Interviewer: The target is the alphaproteobacterial MxaD protein, perhaps one domain of it. Target sequence: MFKFKFTLIFLIFFTMIDVASSHGPTRQKIKESITIKAKPEDVWNIIKDFGNINNWHPSISKVESDGKNRTIYYSPRNNTPIKQKLENYSDEKMMYKTSITEVDIKNFPVNTYTANISVKANDDGSSTVLWKAAFYRAYVNNDPPPELNEAAAIKAVTEFFQAGLNNLKSKLEK
The binder is a 76-residue minibinder. Starting sequence: QDEDEEEEELEQLIQQIEQLIEYLKQAMKQLAKQDDFDFGDNDEDWGDLDEKLNELMQMLMMLKQMLQQLKQQQQQ

Co-folded model of the target and the binder:
């Protein structure tokens, strides 16, 4: 099988030439934040429950979780399942990181998605929740259709973050 | 003879590209998990992995295009 060293050398050379002349997707970064008039510990106690994000995110109809992995069912996008993995978790830093392990790109058009949600204490005793993601559009090749382009990916992630953060604020400020 | 040899070489090249695509996908996933934003509060700097990830994404795009072209040759 790996007896084809000459074939591999030609492939590497060919791809290096083509890479110099073409442009693929670029990494997109989304950052959403919200200030909540609640103590950081109270905010974190809600967010930290990875397996029950539907307790605060209004657009998630159902969650199936084993503590390290979750499948969230996202109502605005045909209740599409989005499978995610917990990559890092820190109570000390009040943050956790996730990745999408499987998603239907017709409904949630991202590729290589990672996200970080965190709580930071403000000087006045309120909290700032910061939800960050990095990803690519789902369509790898040039000339993506509109539903799989970078704008579609940015819109999907932004809507997902904003809906959750807005409801979290409402829930905690009642 | 020459047609059989070309078909065997084409099929082997397709398989090599498919393996590279899968390897590259896994490498990108692992690299993206290591991004510095994991524990940082710096909103302006998500770490220095963007350039590396973009290079890998460009390689993935070119490999997928190459695979598509080779599979079209196989059907002709």
């Amino acid at each position: 099988m790996f007896k084809f060293k000459f074939t591999l050398i030609f492939l590497i050379f060919f791809t290096m030439i083509d890479v110099a002349s073409s442009h693929g997707p670029t990494r997109q970064k989304i950052k959403e934040s919200i200030t909540i008039k609640a103590k950081p510990e109270d905010v974190w106690n809600i967010i930290k429950d990875f397996g029950n994000i539907n307790n605060w995110h209004p657009s998630i109809s159902k969650v199936e979780s084993d503590g390290k992995n979750r499948t969230i069912y996202y109502s605005p996008r045909n209740n599409t399942p989005i499978k995610q993995k917990l990559e890092n978790y820190s109570d000390e830093k009040m943050m956790y990181k996730t990745s999408i392990t499987e998603v239907d790109i017709k409904n949630f058009p991202v590729n290589t998605y990672t996200a970080n949600i965190s709580v930071k204490a403000n000087d006045d005793g309120s909290s700032t929740v910061l939800w960050k993601a990095a990803f690519y559009r789902a369509y790898v090749n040039n000339d993506p259709p509109p539903e799989l382009n970078e704008a579609a990916a940015i819109k999907a992630v932004t809507e997902f973050f904003q809906a959750g953060l807005n409801n979290l604020k409402s829930k905690l400020e009642k | 003879q020459d047609e059989d040899e070309e078909e065997e070489e084409l099929e082997q090249l397709i398989q090599q590209i498919e393996q590279l695509i899968e390897y590259l996908k896994q490498a990108m996933k692992q690299l993206a998990k290591q991004d510095d934003f994991d524990f940082g509060d710096n909103d302006e700097d998500w770490g220095d992995l963007d350039e590396k990830l973009n290079e890998l994404m460009q390689m993935l795009m070119m490999l997928k295009q190459m695979l598509q072209q080779l599979k079209q040759q196989q059907q002709q």
Where do the two meet?

Designer: The binder is two helices joined by a loop. Helix 2 runs along the target's greasy N-terminal helix (F2 to A20) and the loop around P25 and R27, and reaches V140 and N141. The binder's connecting loop sits over target strands carrying K29, K31, K97, N116 and K132. At the start, binder D35 and D50 form salt bridges with target R27, D50 also with K29, and M61 packs on G24, V140 and N141. The structures are computed, and every effect on binding is read from a structure prediction model's scoring of the interface; nothing is measured. Each variant is built on the running best and replaces it only if predicted to bind better.

Interviewer: First, D35W+M61S+M62K. D35 pairs with target R27, M61 packs as you describe, and M62 only grazes V19. Is the effect on affinity positive, negative or null?

Designer: Negative, and by a large margin in the predictions. The model gives no trustworthy position for the new side chains, so there are no new contacts to read. The variant gives up an acidic partner for R27 and two greasy side chains, which may be why, but the three edits can't be separated.

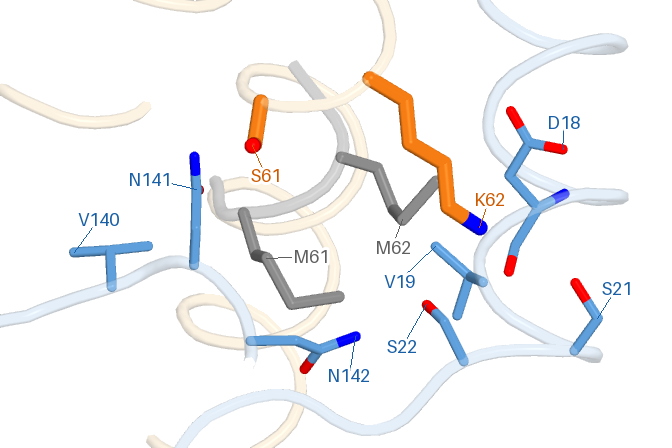
M61S and M62K laid onto the earlier design's pose, old side chains gray, new ones orange and target residues blue, including V19, V140 and N141. In every panel, a dashed line is a polar contact in that particular model; the text goes by what most predictions agree on, which may be fewer bonds.

Interviewer: Now K64Q+Q69F, both on helix 2. K64 packs on target V140; Q69 has no steady contact. What's the verdict?

Designer: Favourable: predicted binding improves, and this becomes the running best. Q64 stays on V140, while F69 now packs on I9. The pose shifts too, bringing F39 onto K29 and K132 and L53 onto Y136. A greasy aromatic ring plausibly suits I9 better than a polar glutamine does, though the edits come as a pair.

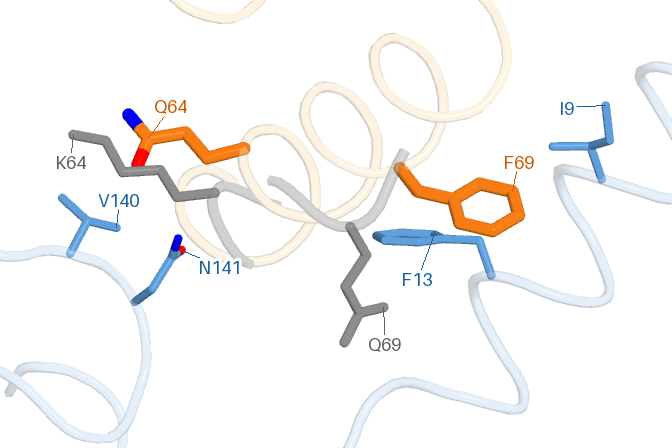
K64Q and Q69F, with target residues I9, F13, V140 and N141.

Interviewer: On helix 1, L13M+K25L. L13 packs on target F6, and K25 touches nothing steadily. Say whether this hurts or helps binding.

Designer: Neither; the prediction is about level, and the running best stays. M13 loses F6, L25 just brushes N111 and T112, and Q68 gains an H-bond to N141. Small losses and gains may cancel out.

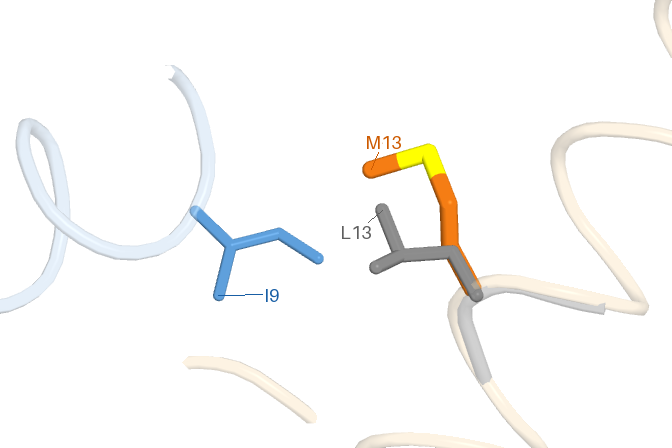
L13M, the old binder laid onto the new pose, with target residue I9.

Interviewer: L10M+F39L+D50K. L10 packs on target F6, F39 on K29 and K132, and D50 holds salt bridges with R27 and K29. Tighter or looser?

Designer: Looser, by a wide margin in the predictions, so it is dropped. M10 only skims F4 and L8, L39 finds nothing steady, and K50 packs on R27. W46 gains A134, but M66 loses F10 and F69 loses I9. D50K is a likely contributor, since it puts a positive charge beside two others, but no variant isolates it.

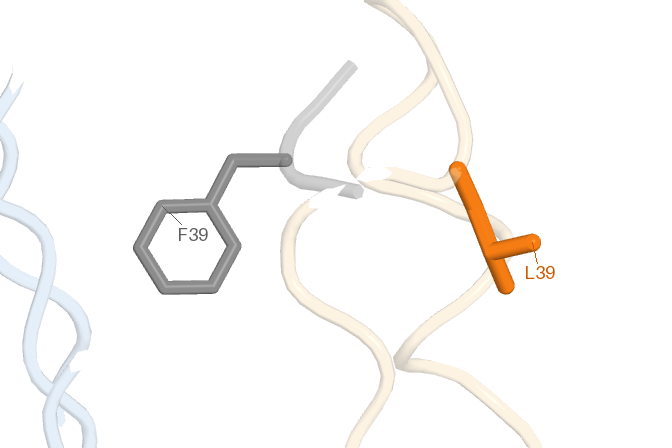
F39L, the old binder laid onto the new pose, with no target residue close enough to be drawn.

Interviewer: N54D+L60V, on helix 2. N54's side chain H-bonds to the backbone of target R27 and to Y136, and its own backbone H-bonds to Y136 as well. L60 packs on V140. Is binding preserved?

Designer: Yes, essentially preserved in the model; the running best stands. D54 keeps all those H-bonds and adds packing on T26, while V60 only grazes V140. Aspartate is close to asparagine in size and also polar, which probably explains the easy swap.

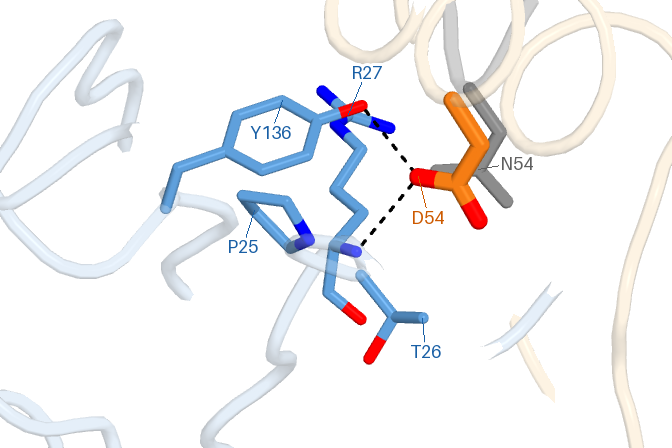
N54D, with target residues P25, T26, R27 and Y136.

Interviewer: Q12E+K25L, both on helix 1, where neither old residue has a steady contact. Does this render the binder less effective?

Designer: No; it is predicted to be about equally effective, and isn't carried forward. E12 still touches nothing, and L25 just brushes N111. With so little contact at either position, there is probably little to gain or lose.

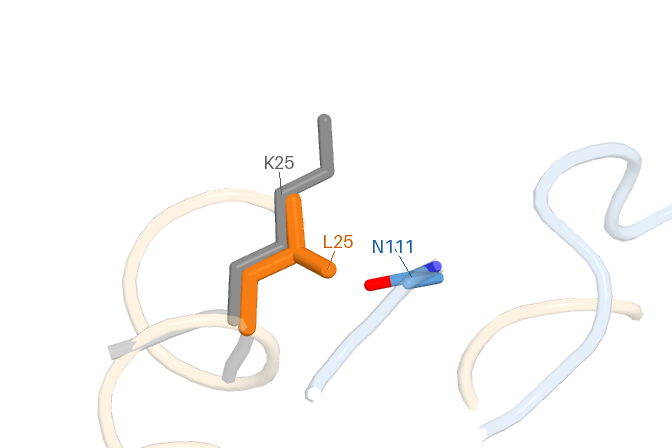
K25L, with target residue N111.

Interviewer: F37L+F39G+M66F. F37 packs on target K97, T114, A115, N116, K132 and A133, with a backbone H-bond to K132. F39 packs on K29 and K132, and M66 on F10 and F13. Positive, negative or null?

Designer: Negative: predicted affinity drops, and the running best holds. The pose shifts. L37 only brushes K97 and G39 only M95, while F66 packs on I9, F13 and M16. W46 picks up K132 and A133, and M62 picks up A20. Glycine has no side chain to pack, so F39G is a fair suspect, but not a proven one.

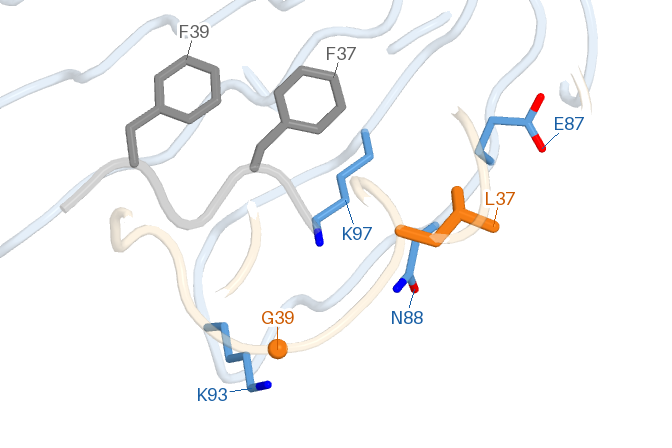
F37L and F39G, the old binder laid onto the new pose, with target residues E87, N88, K93 and K97.

Interviewer: F39Y+N54P+M66E. The old contacts are F39 on K29 and K132, N54's H-bonds to R27 and Y136, and M66 on F10 and F13. The verdict?

Designer: Unfavourable, with much weaker predicted binding, so it is rejected. The model can't place the new residues reliably. M66E would set a charge against two phenylalanines, a poor match on general grounds, but the edits' shares are unknown.

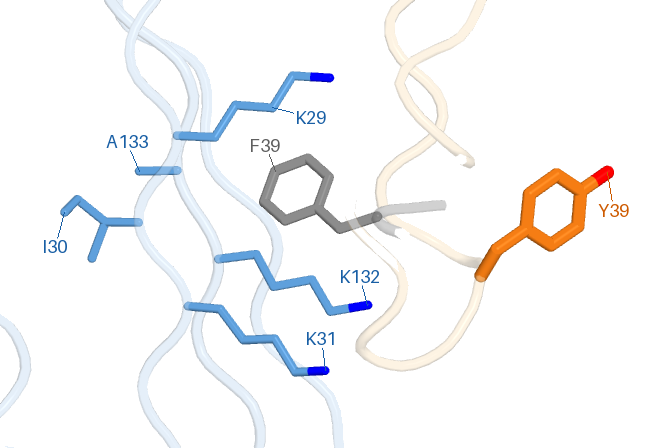
F39Y laid onto the earlier design's pose, with target residues K29, I30, K31, K132 and A133.

Interviewer: F37L+M61N+Q68D. F37 has the broad contacts we listed, M61 packs on target G24, V140 and N141, and Q68 grazes N141. Helps or hurts?

Designer: Helps, according to the predictions, and it becomes the running best. L37 keeps K97, T114, A115 and N116, with backbone H-bonds to N116 and K132. N61 packs on P25, and its side chain H-bonds to V140's backbone and to N142. D68 H-bonds to N141. F39 adds I30, A133 and a backbone H-bond to K132, while M62 loses I17. Polar side chains plausibly suit this polar edge of the target, but credit belongs to the set.

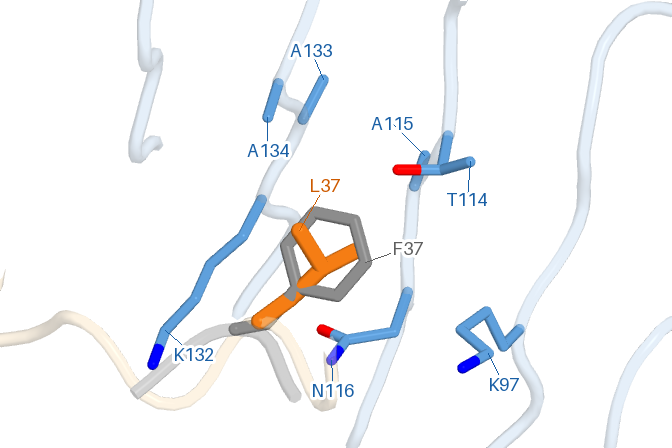
F37L, with target residues including K97, T114, A115, N116 and K132.

Interviewer: On that new background, E6Q+L37T+N61H. E6 packs on target M1, and L37 and N61 have the contacts you just gave. Tighter or looser?

Designer: Looser, the model says, so it isn't kept. Q6 loses M1 and T37 only grazes K132. H61 packs on G24, V140 and N141 and keeps the N142 H-bond, but not the one to V140's backbone. The pose shifts, and F39 trades K29 and I30 for K93 and M95, losing its backbone H-bond to K132. Threonine is smaller and more polar than leucine, which may leave the loop poorly anchored.

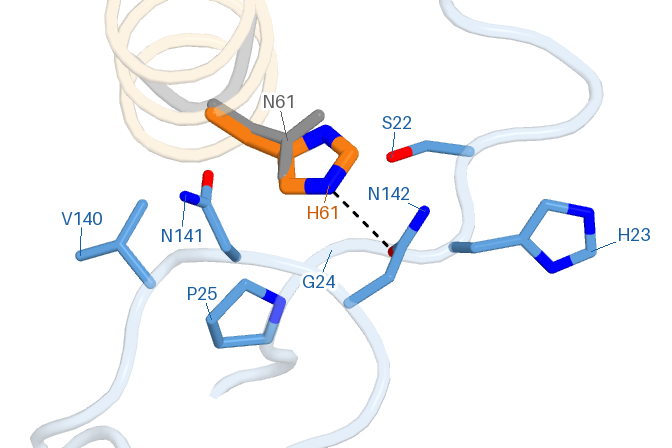
N61H, the old binder laid onto the new pose, with target residues including G24, P25, V140, N141 and N142.

Interviewer: L49I+M66F. L49 has no steady contact; M66 now packs on target F13. Is binding preserved?

Designer: Yes, essentially, by prediction, and the running best remains. I49 brushes R27, and F66 packs on F10 and F13. N61 swaps P25 for G24, M62 gains I17 and F69 loses I12. Phenylalanine is greasy like methionine, so it plausibly fits among the target's phenylalanines.

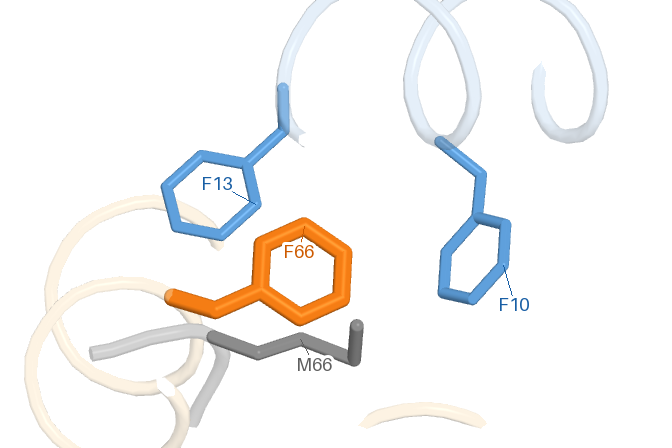
M66F, with target residues F10 and F13.

Interviewer: Three loop edits, D36P+D38T+W46E. D36 makes a backbone H-bond to target N116, D38 grazes K132, and W46 packs on R27 and K29. Is the binder less effective?

Designer: No; its predicted binding is about equal, so nothing is carried forward. P36 has no steady contact, T38 still grazes K132, and E46 forms a salt bridge with K29. Backbone H-bonds disappear from F39, G40 and D45. The new charge pairing may offset some of those losses.

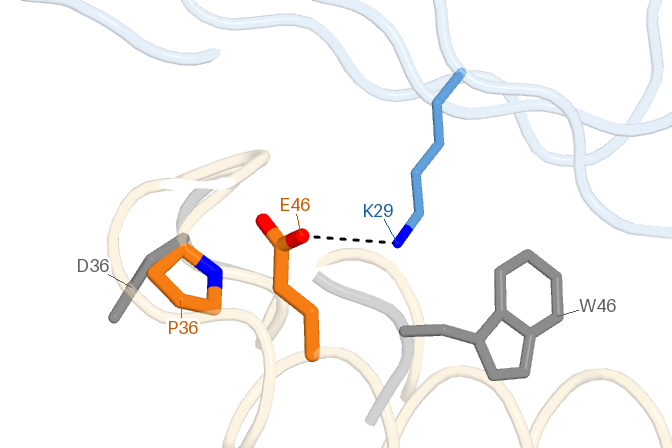
W46E and D36P, the old binder laid onto the new pose, with target residue K29.

Interviewer: Q12E+F39G+N61F. Q12 touches nothing steadily. F39 packs on target K29, I30, K132 and A133, with its backbone H-bond to K132, and N61 has its packing on P25 and its two H-bonds. What is the effect?

Designer: Negative, and the predicted loss is large; the running best stays. E12 remains idle and G39 only grazes K132. F61 packs widely, from S21 to G24 and from V140 to N142, yet N61's H-bonds are gone. The pose shifts, and the loop's backbone H-bonds rearrange. More contact at 61 doesn't rescue the variant, perhaps because glycine leaves 39 without a side chain.

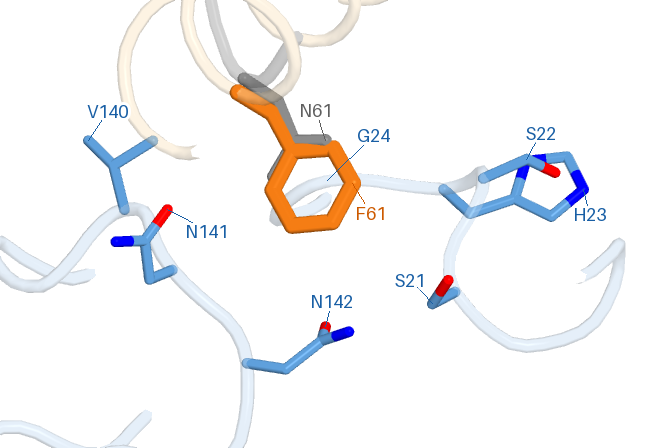
N61F, with target residues S21, S22, H23, G24, V140, N141 and N142.

Interviewer: F39M+D50E+L70F. F39 is as before, D50 has salt bridges with target R27 and K29, and L70 grazes I9. The verdict?

Designer: Unfavourable, with weaker predicted binding; it is set aside. M39 only grazes K120, E50 keeps K29 but loses R27, and F70 packs on I9. The pose shifts, W46 leaves R27, and G40 and D45 lose backbone H-bonds. Methionine has no aromatic ring, so it may be a poor stand-in for F39, though D50E could also contribute.

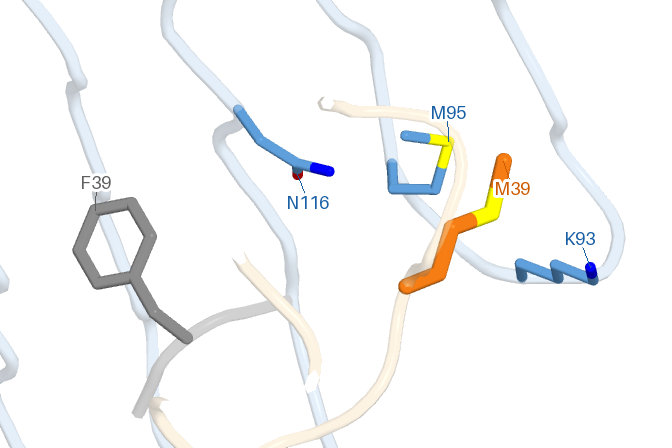
F39M, the old binder laid onto the new pose, with target residues K93, M95 and N116.

Interviewer: D36A+L37S. D36 makes its backbone H-bond to target N116; L37 packs on K97, T114, A115 and N116, with backbone H-bonds to N116 and K132. Hurts or helps?

Designer: Hurts, in the model's estimate, and the running best is unchanged. Neither A36 nor S37 has a steady contact. The pose shifts: W46 gains K132, M62 gains I17 and Q65 gains F13, but F39 loses K29, I30 and its backbone H-bond to K132. Serine lacks leucine's greasy bulk, which is the likelier problem, though D36A is not ruled out.

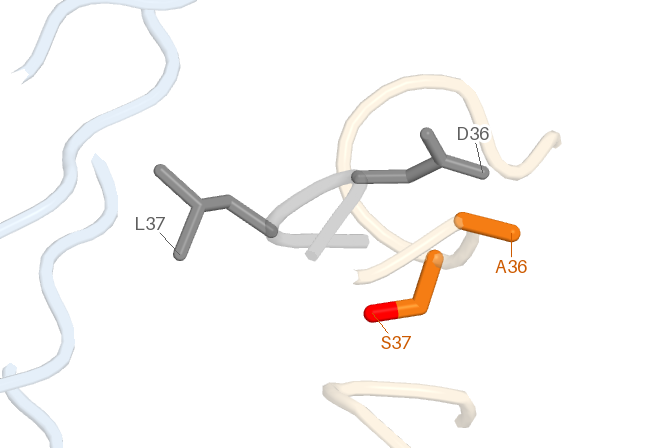
L37S and D36A, the old binder laid onto the new pose, with no target residue close enough to be drawn.

Interviewer: So which design comes out on top?

Designer: The one carrying K64Q+Q69F+F37L+M61N+Q68D, predicted to bind far better than the start. Final sequence: QDEDEEEEELEQLIQQIEQLIEYLKQAMKQLAKQDDLDFGDNDEDWGDLDEKLNELMQMLNMLQQMLDFLKQQQQQ

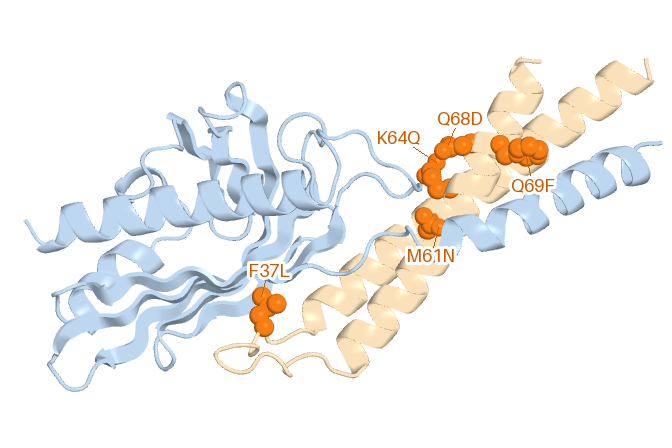
The whole final complex, target pale blue and binder pale orange, with the side chains that differ from the start as orange spheres.

Interviewer: What does this target want from a binder?

Designer: The predictions favor three things. First, a greasy anchor in the loop. F39 lies over K29, I30, K132 and A133, and every variant replacing it, with L, G, Y or M, is predicted weaker, though always alongside other edits. At 37, leucine sits in the best design, while the variants with threonine or serine lose ground.

Second, acidic residues facing the target's positive patch. D35 and D50 pair with R27, and D50 also with K29. Variants with D35W, D50K or even D50E all fall back, again in company. Position 46 is more forgiving: tryptophan and glutamate come out about level.

Third, a helix 2 that matches its surroundings. F69 packs on I9, I12 and M16. M66 faces F13 and tolerates phenylalanine, while the glutamate variant does badly. Nearer the target's polar edge, N61 and D68 supply H-bonds, and N54 can become aspartate, though the proline variant fails.

What to avoid is small or polar side chains at 37, losing the aromatic ring at 39, and positive charge near R27 and K29. Positions 12 and 25 look free to vary, with little predicted effect. Whether any of these designs really binds is still unknown.